# Nanobody substitutions against a ClpS core domain protein

The target is an adaptor protein ClpS core domain-containing protein from Chamaesiphon.

Target sequence: MSVETIEQRSTSRKLAPNYRVLLHNDDFNSMEHVVQVLMTNIPHMSETKAISVMMEAHQNEMALVIVCNQEHAEHYCDVLKSHGLTSTIEPAE

Starting nanobody, numbered sequentially along the chain: DVQLQASGGGSVQAGGSLRLSCVASQNLSRFTGVGWYRQVPGSQRERVALIYLGRASYAGSVEGRFTISRDNAKNSIYLQMNNLKPEDSAVYYCRAESRTAYWGQGTQVTVSS

Here is the predicted structure of the unmutated complex.
Amino acid sequence: MSVETIEQRSTSRKLAPNYRVLLHNDDFNSMEHVVQVLMTNIPHMSETKAISVMMEAHQNEMALVIVCNQEHAEHYCDVLKSHGLTSTIEPAE
Amino acid sequence: DVQLQASGGGSVQAGGSLRLSCVASQNLSRFTGVGWYRQVPGSQRERVALIYLGRASYAGSVEGRFTISRDNAKNSIYLQMNNLKPEDSAVYYCRAESRTAYWGQGTQVTVSS
């Protein structure tokens, strides 16, 4: 499912700078839970990529999940948090 | 119901090596994920190494020094720990998971400077 679709209001003239959605390390949740949450909620997230994201977060304390506009990034971050994961967003520049 | 038996802990000087073993009571191949965790008193367990669907990952603090492996024929999970540091001192636990997670009993690792 593509989530790059902008809400009707967000089609206005305001800028939509890119944001990074980050997953932080999580030694508490099961490996399967992390992988399944990513695959279910992040567009174009294959099993192989979800495993790579989980492992990078484990090794480097955080990993890039997706780059998208601010509204979508806030949504994905909230969804990840709603499933018990730790996530933040930051400007991509 | 699965039992995991961890062993191989002990006391070593900094720079030394230890090999931890964890033997499962059932066919280890049924588990999609396995890992080694460690805990110091007063802290939460930290996952130091994992294998998930054939891929391995390590916490940054042990990368290049620790190696996880599994031997399905022996129903065993191993952690080779090299160049040990005092901060690696902890109780180490193995874990195996599929839909349910199983934990081994801890084995103490003590690294003196």

All structures, and all gains, losses or ties in binding, are computed rather than measured.

## Step 1

Does changing the binder's Y to R at position 52 and Y to D at position 58 enhance binding?

No, predicted binding falls sharply against the reference, the best design so far, which here is the starting nanobody. In CDR2, Y52 rests against target M31, E32, V35, I51 and M54, while Y58 only grazes target H58 and Q59. The variant has no reliable pose. A charge may suit the mostly hydrophobic patch at 52 poorly, though either substitution could be responsible.

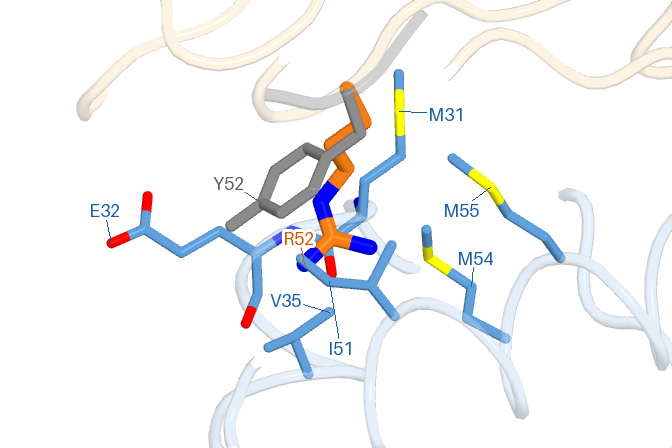
Y to R at position 52, overlaid on the earlier pose near target M31, V35, I51 and M54, with the old side chain gray, the new orange and target residues blue. These views use one predicted model apiece and draw its polar contacts as dashes; the text follows the consensus of the predictions, so the two can differ.

## Step 2

Does V to M at position 34 make the binder less effective?

No, it is predicted to be about equally effective, and the reference stays. Both side chains at this CDR1 position only brush target M31. A salt bridge appears between binder R47 and target D27, without evident benefit.

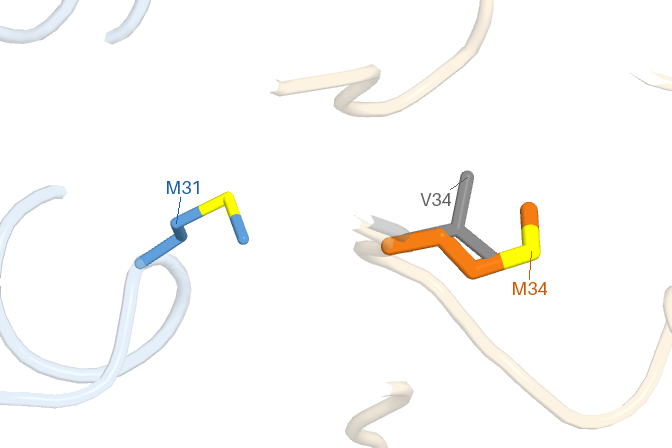
V to M at position 34, with target M31.

## Step 3

Does R to Y at position 55 give better affinity than the reference?

No, predicted affinity is about equal, so the substitution is dropped. Tyrosine keeps this CDR2 residue's packing against target I51 and M55 but loses its hydrogen bond to target S52, suggesting that the bond is dispensable.

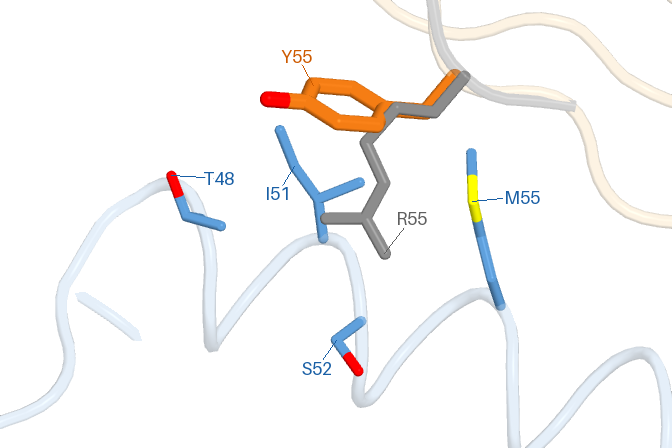
R to Y at position 55, with target T48, I51, S52 and M55.

## Step 4

Does combining Y to L at position 52 with S to L at position 57 enhance binding?

No, modelled binding is much weaker, and the reference stands. Binder S57, in CDR2, lies against target M55 and hydrogen-bonds to its backbone and to target H58. Leucine cannot form those side-chain bonds, nor reproduce the flat ring at 52. Either loss might explain why no dependable pose emerges.

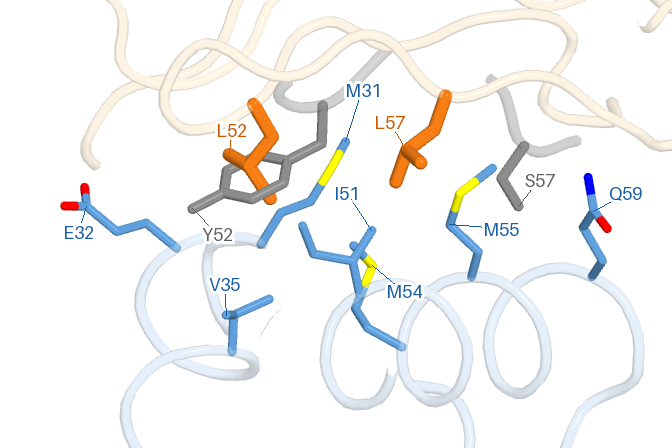
Y to L at position 52 and S to L at position 57, with target M31, I51, M54 and M55.

## Step 5

Do R to T at position 55 and E to V at position 97 make the binder less effective?

Yes, it is predicted to be far less effective, and neither is kept. Binder E97, in CDR3, sits against target S30 and M31 and hydrogen-bonds to the backbone of M31 and E32, as acidic groups often do where a helix begins. Valine cannot do this, which may explain the uncertain pose, although the shorter side chain at 55 is not tested separately.

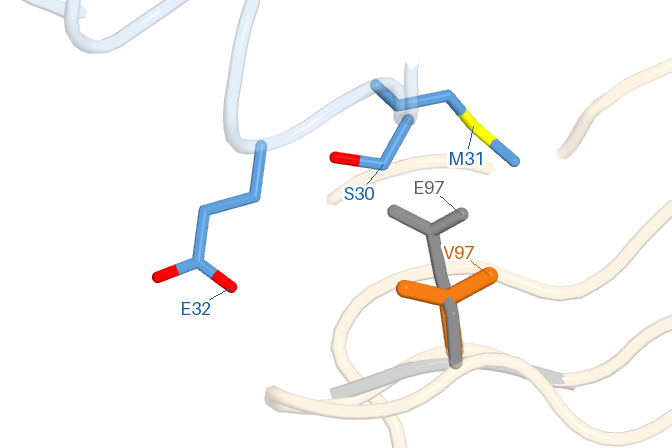
E to V at position 97, overlaid on the earlier pose with target S30, M31 and E32.

## Step 6

Does G to L at position 33 improve on the reference's affinity?

No, predicted affinity is far poorer, and glycine stays. This CDR1 residue makes only glancing contact with target M31, yet the variant has no trustworthy pose. Leucine may crowd the interface or disturb a backbone shape that needs glycine.

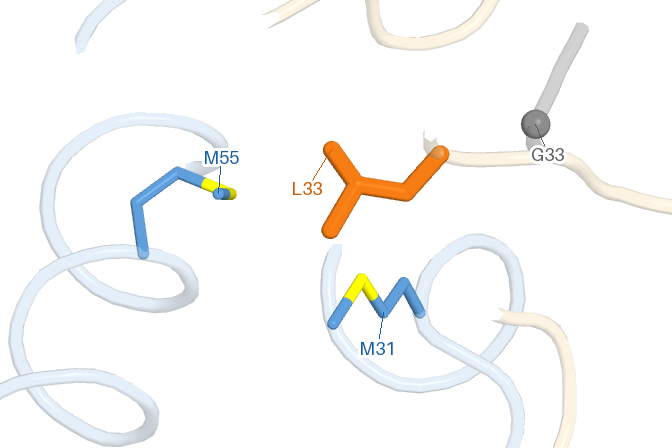
G to L at position 33, with target M31 and M55.

## Step 7

Does S to M at position 57 enhance binding?

No, computed binding drops steeply, and the reference is unchanged. Methionine replaces the small hydroxyl near target M55 and H58 with a long nonpolar chain, and the pose becomes uncertain. Lost hydrogen bonds, added bulk or both are plausible causes.

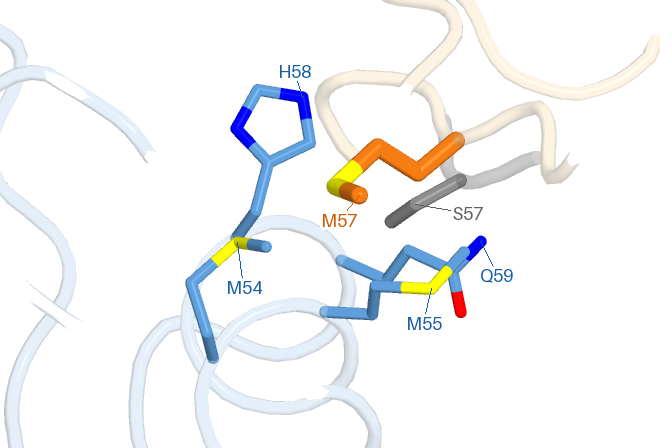
S to M at position 57, with target M54, M55, H58 and Q59.

## Step 8

Do A to L at position 59 and E to R at position 97 make the binder less effective?

Yes, it is predicted to be much less effective, so the pair is discarded. Binder A59, in CDR2, only skims target H58 and Q59. Arginine at 97 cannot accept hydrogen bonds from the backbone of target M31 and E32 as glutamate does. That is the likelier reason no convincing pose forms, but this step cannot separate the two.

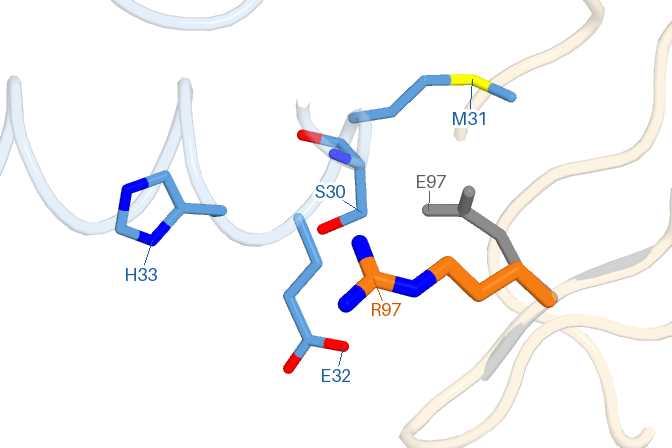
E to R at position 97, overlaid on the earlier pose with target S30, M31, E32 and H33.

## Step 9

Does S to H at position 57 give better affinity than the reference?

No, expected affinity is far poorer, and serine stays. Histidine can hydrogen-bond, yet the model finds no reliable pose. The space beside target M55 and H58 seems to require a close fit as well as polarity.

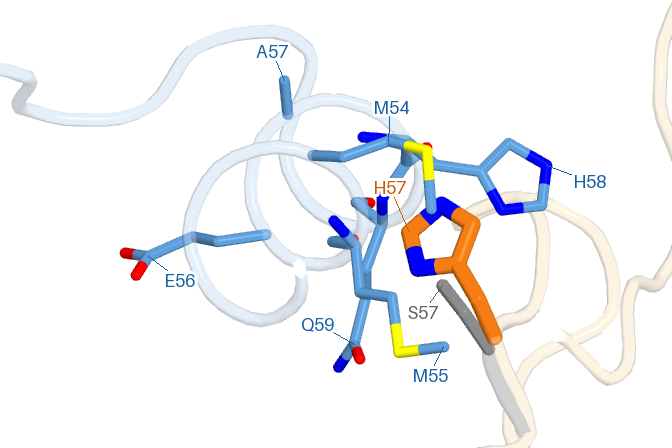
S to H at position 57, overlaid on the earlier pose with target M55, H58 and Q59.

## Step 10

Does V to I at position 34 enhance binding?

No, predicted binding is essentially unaltered, and valine stays. Isoleucine makes the same marginal contact with target M31, so its extra carbon apparently adds nothing useful.

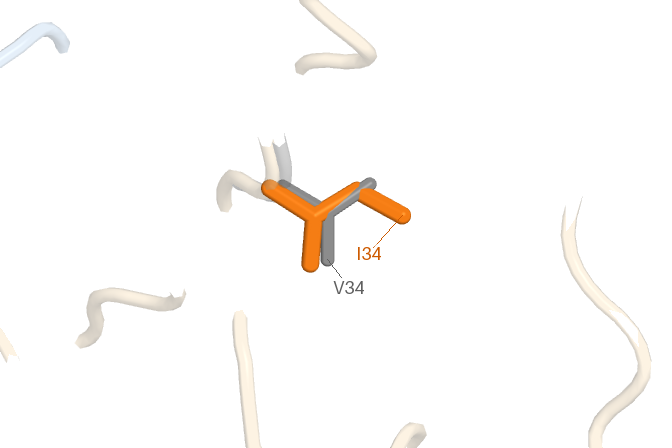
V to I at position 34, with no target residue close enough to be drawn.

## Step 11

Does Y to F at position 52 make the binder less effective?

No, it is modelled as about equally effective, and the reference stands. Phenylalanine keeps the packing against target M31, E32, V35, I51 and M54. The ring appears to do the work, with little help from tyrosine's hydroxyl.

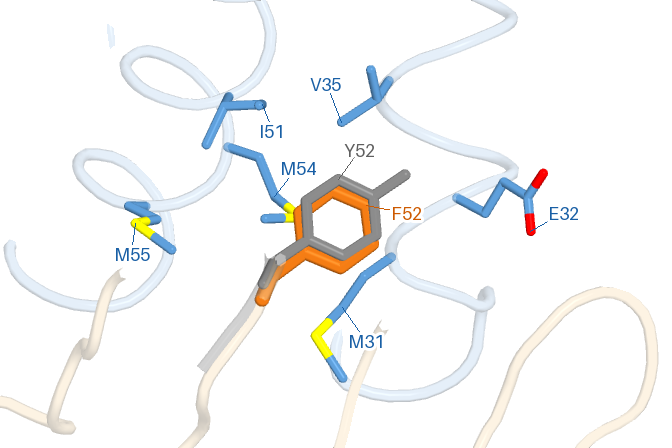
Y to F at position 52, with target M31, E32, V35, I51 and M54.

## Step 12

Do Y to I at position 52 and E to Q at position 97 improve on the reference's affinity?

No, predicted affinity is much poorer, and both are dropped. The variant lacks the ring on the target's hydrophobic patch and the negative charge beside the backbone of target M31 and E32. Either loss could account for its unresolved pose.

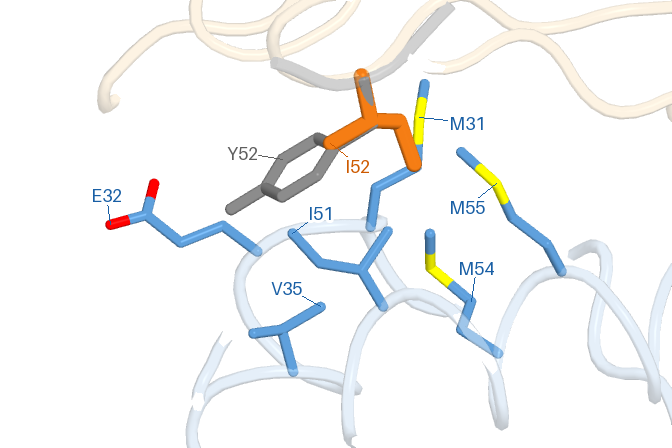
Y to I at position 52, overlaid on the earlier pose with target M31, V35, I51 and M54.

## Step 13

Does pairing Y to I at position 52 with S to T at position 57 enhance binding?

No, predicted binding is greatly reduced, and the reference stays. Threonine retains a hydroxyl but adds a methyl near target M55, while isoleucine again removes the ring. No credible pose results, and threonine's own effect remains unknown.

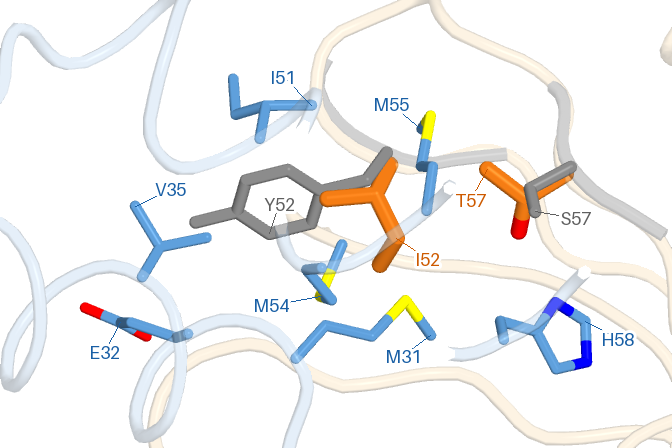
Y to I at position 52 and S to T at position 57, overlaid on the earlier pose with target M31, I51, M55 and H58.

## Step 14

Does T to K at position 32 make the binder less effective?

No, it is predicted to be more effective, and this variant becomes the reference. Binder T32, in CDR1, has no stable contact with the target, whereas lysine forms a salt bridge with target E32. The gain probably comes from adding a complementary charge without giving up a useful contact.

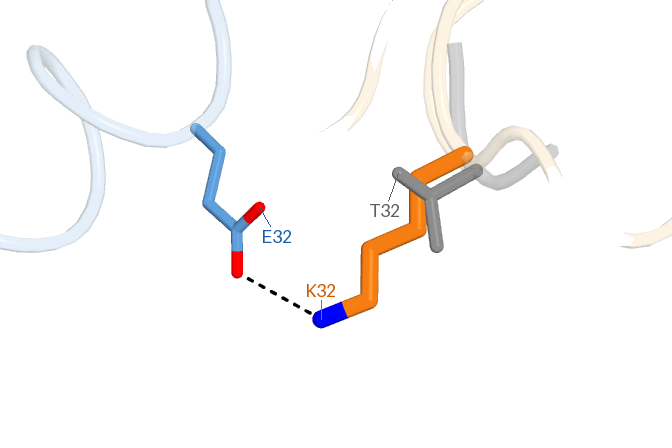
T to K at binder position 32, with target E32.

## Step 15

Do L to Q at position 50 and A to Y at position 56 give better affinity than the reference?

No, computed affinity is far poorer, so neither is kept. In CDR2, L50 nestles against target M31, M55 and H58, and A56 just reaches target M55. A polar amide among the methionines or a bulky ring at 56 could explain the lack of a dependable pose.

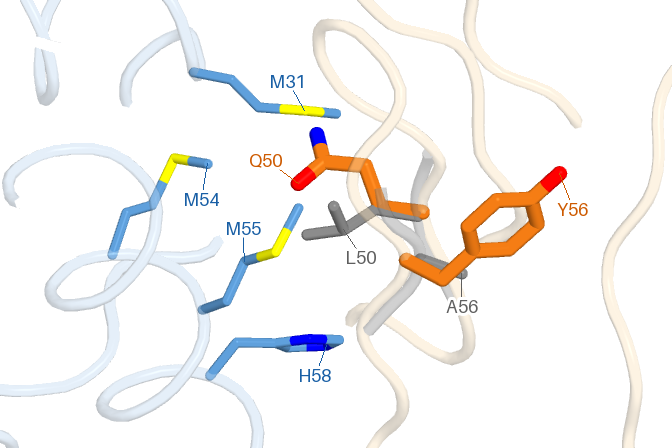
L to Q at position 50 and A to Y at position 56, overlaid on the earlier pose with target M31, M55 and H58.

## Step 16

Does combining L to V at position 50 with R to T at position 55 enhance binding?

No, predicted binding is about the same, and the reference stands. Valine keeps contact with target M31 and M55 but loses H58. Threonine still meets target I51 and M55, without arginine's hydrogen bonds to S52 and the T48 backbone. New hydrogen bonds, from binder R47 to the target N29 backbone and binder E63 to target Q59, may compensate. Tolerance of threonine here points to position 97 as the likelier problem in step 5.

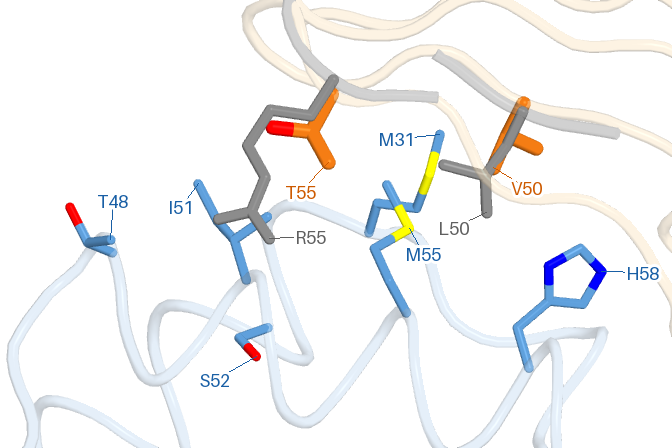
L to V at position 50 and R to T at position 55, with target M31, I51, M55 and H58.

## Step 17

Does L to I at position 53 make the binder less effective?

No, it is predicted to be about equally effective, and leucine stays. This CDR2 residue goes from packing against target I51 to grazing E47 and I51, and binder R55 loses its bond to the target T48 backbone. Neither contact seems essential.

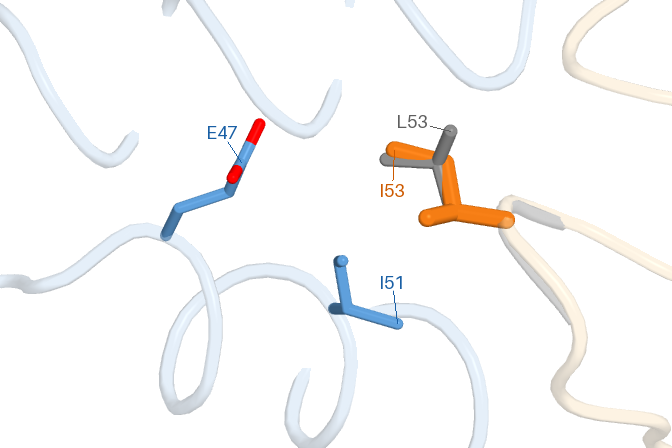
L to I at position 53, with target E47 and I51.

## Step 18

Does Y to H at position 52 improve on the reference's affinity?

No, predicted affinity is much poorer, and tyrosine stays. Histidine is aromatic but smaller and more polar than phenylalanine, and it yields no reliable pose. The patch around target M31, V35, I51 and M54 apparently needs a large hydrophobic ring.

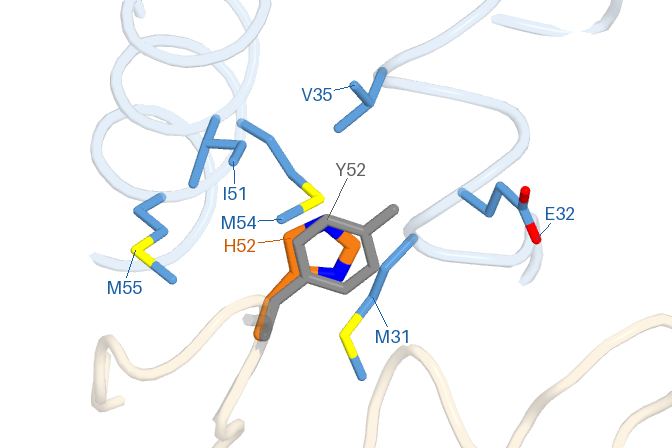
Y to H at position 52, overlaid on the earlier pose with target M31, V35, I51 and M54.

## Step 19

Does combining Y to T at position 58 with A to L at position 59 enhance binding?

Yes, predicted binding improves, and both join K32 in the new reference. Binder T58, like tyrosine, only brushes target H58 and Q59, but L59 packs against target H58, which alanine scarcely reaches. Binder G60 also regains a backbone hydrogen bond with target Q59 that is present in the starting design. The added packing may help, though neither substitution is tested alone.

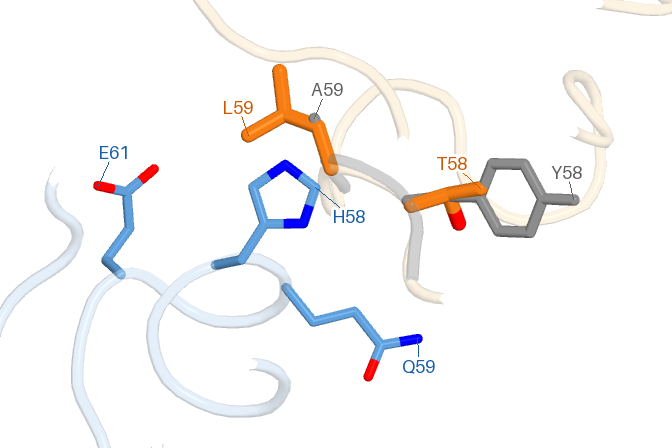
Y to T at position 58 and A to L at position 59, with target H58, Q59 and E61.

## The resulting design and what the target favors

The best design carries T to K at position 32, Y to T at position 58 and A to L at position 59. It has a confidently modelled interface and is predicted to bind far better than the starting nanobody.

Final sequence: DVQLQASGGGSVQAGGSLRLSCVASQNLSRFKGVGWYRQVPGSQRERVALIYLGRASTLGSVEGRFTISRDNAKNSIYLQMNNLKPEDSAVYYCRAESRTAYWGQGTQVTVSS

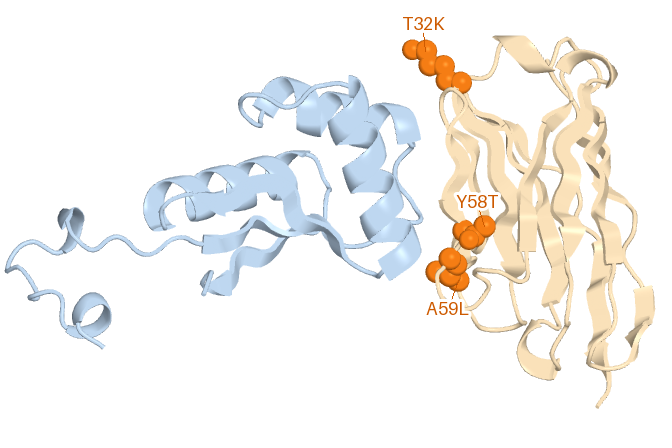
The final complex, with the target pale blue, the binder pale orange and side chains that differ from the start as orange spheres.

The predictions favor a hydrophobic center over the target's helical M31, V35, I51, M54 and M55, with Y or F at binder position 52 and a nonpolar residue at 50. Around it, they favor small, polar S57 bonding to target M55 and H58, and acidic E97 at the target M31 backbone, although 97 is only ever changed alongside another position. Binder framework residues R47 and G60, never varied, add hydrogen bonds to target D26, D27, H58 and Q59.

The predicted gains come at the edges, from K32 opposite target E32 and the T58 and L59 pair beside target H58. Binder positions 34, 53 and 55 can tolerate change, but show no benefit. The predictions argue against bulk at 33 or 57, losing the hydrophobic ring at 52 and, less certainly, removing the acid at 97.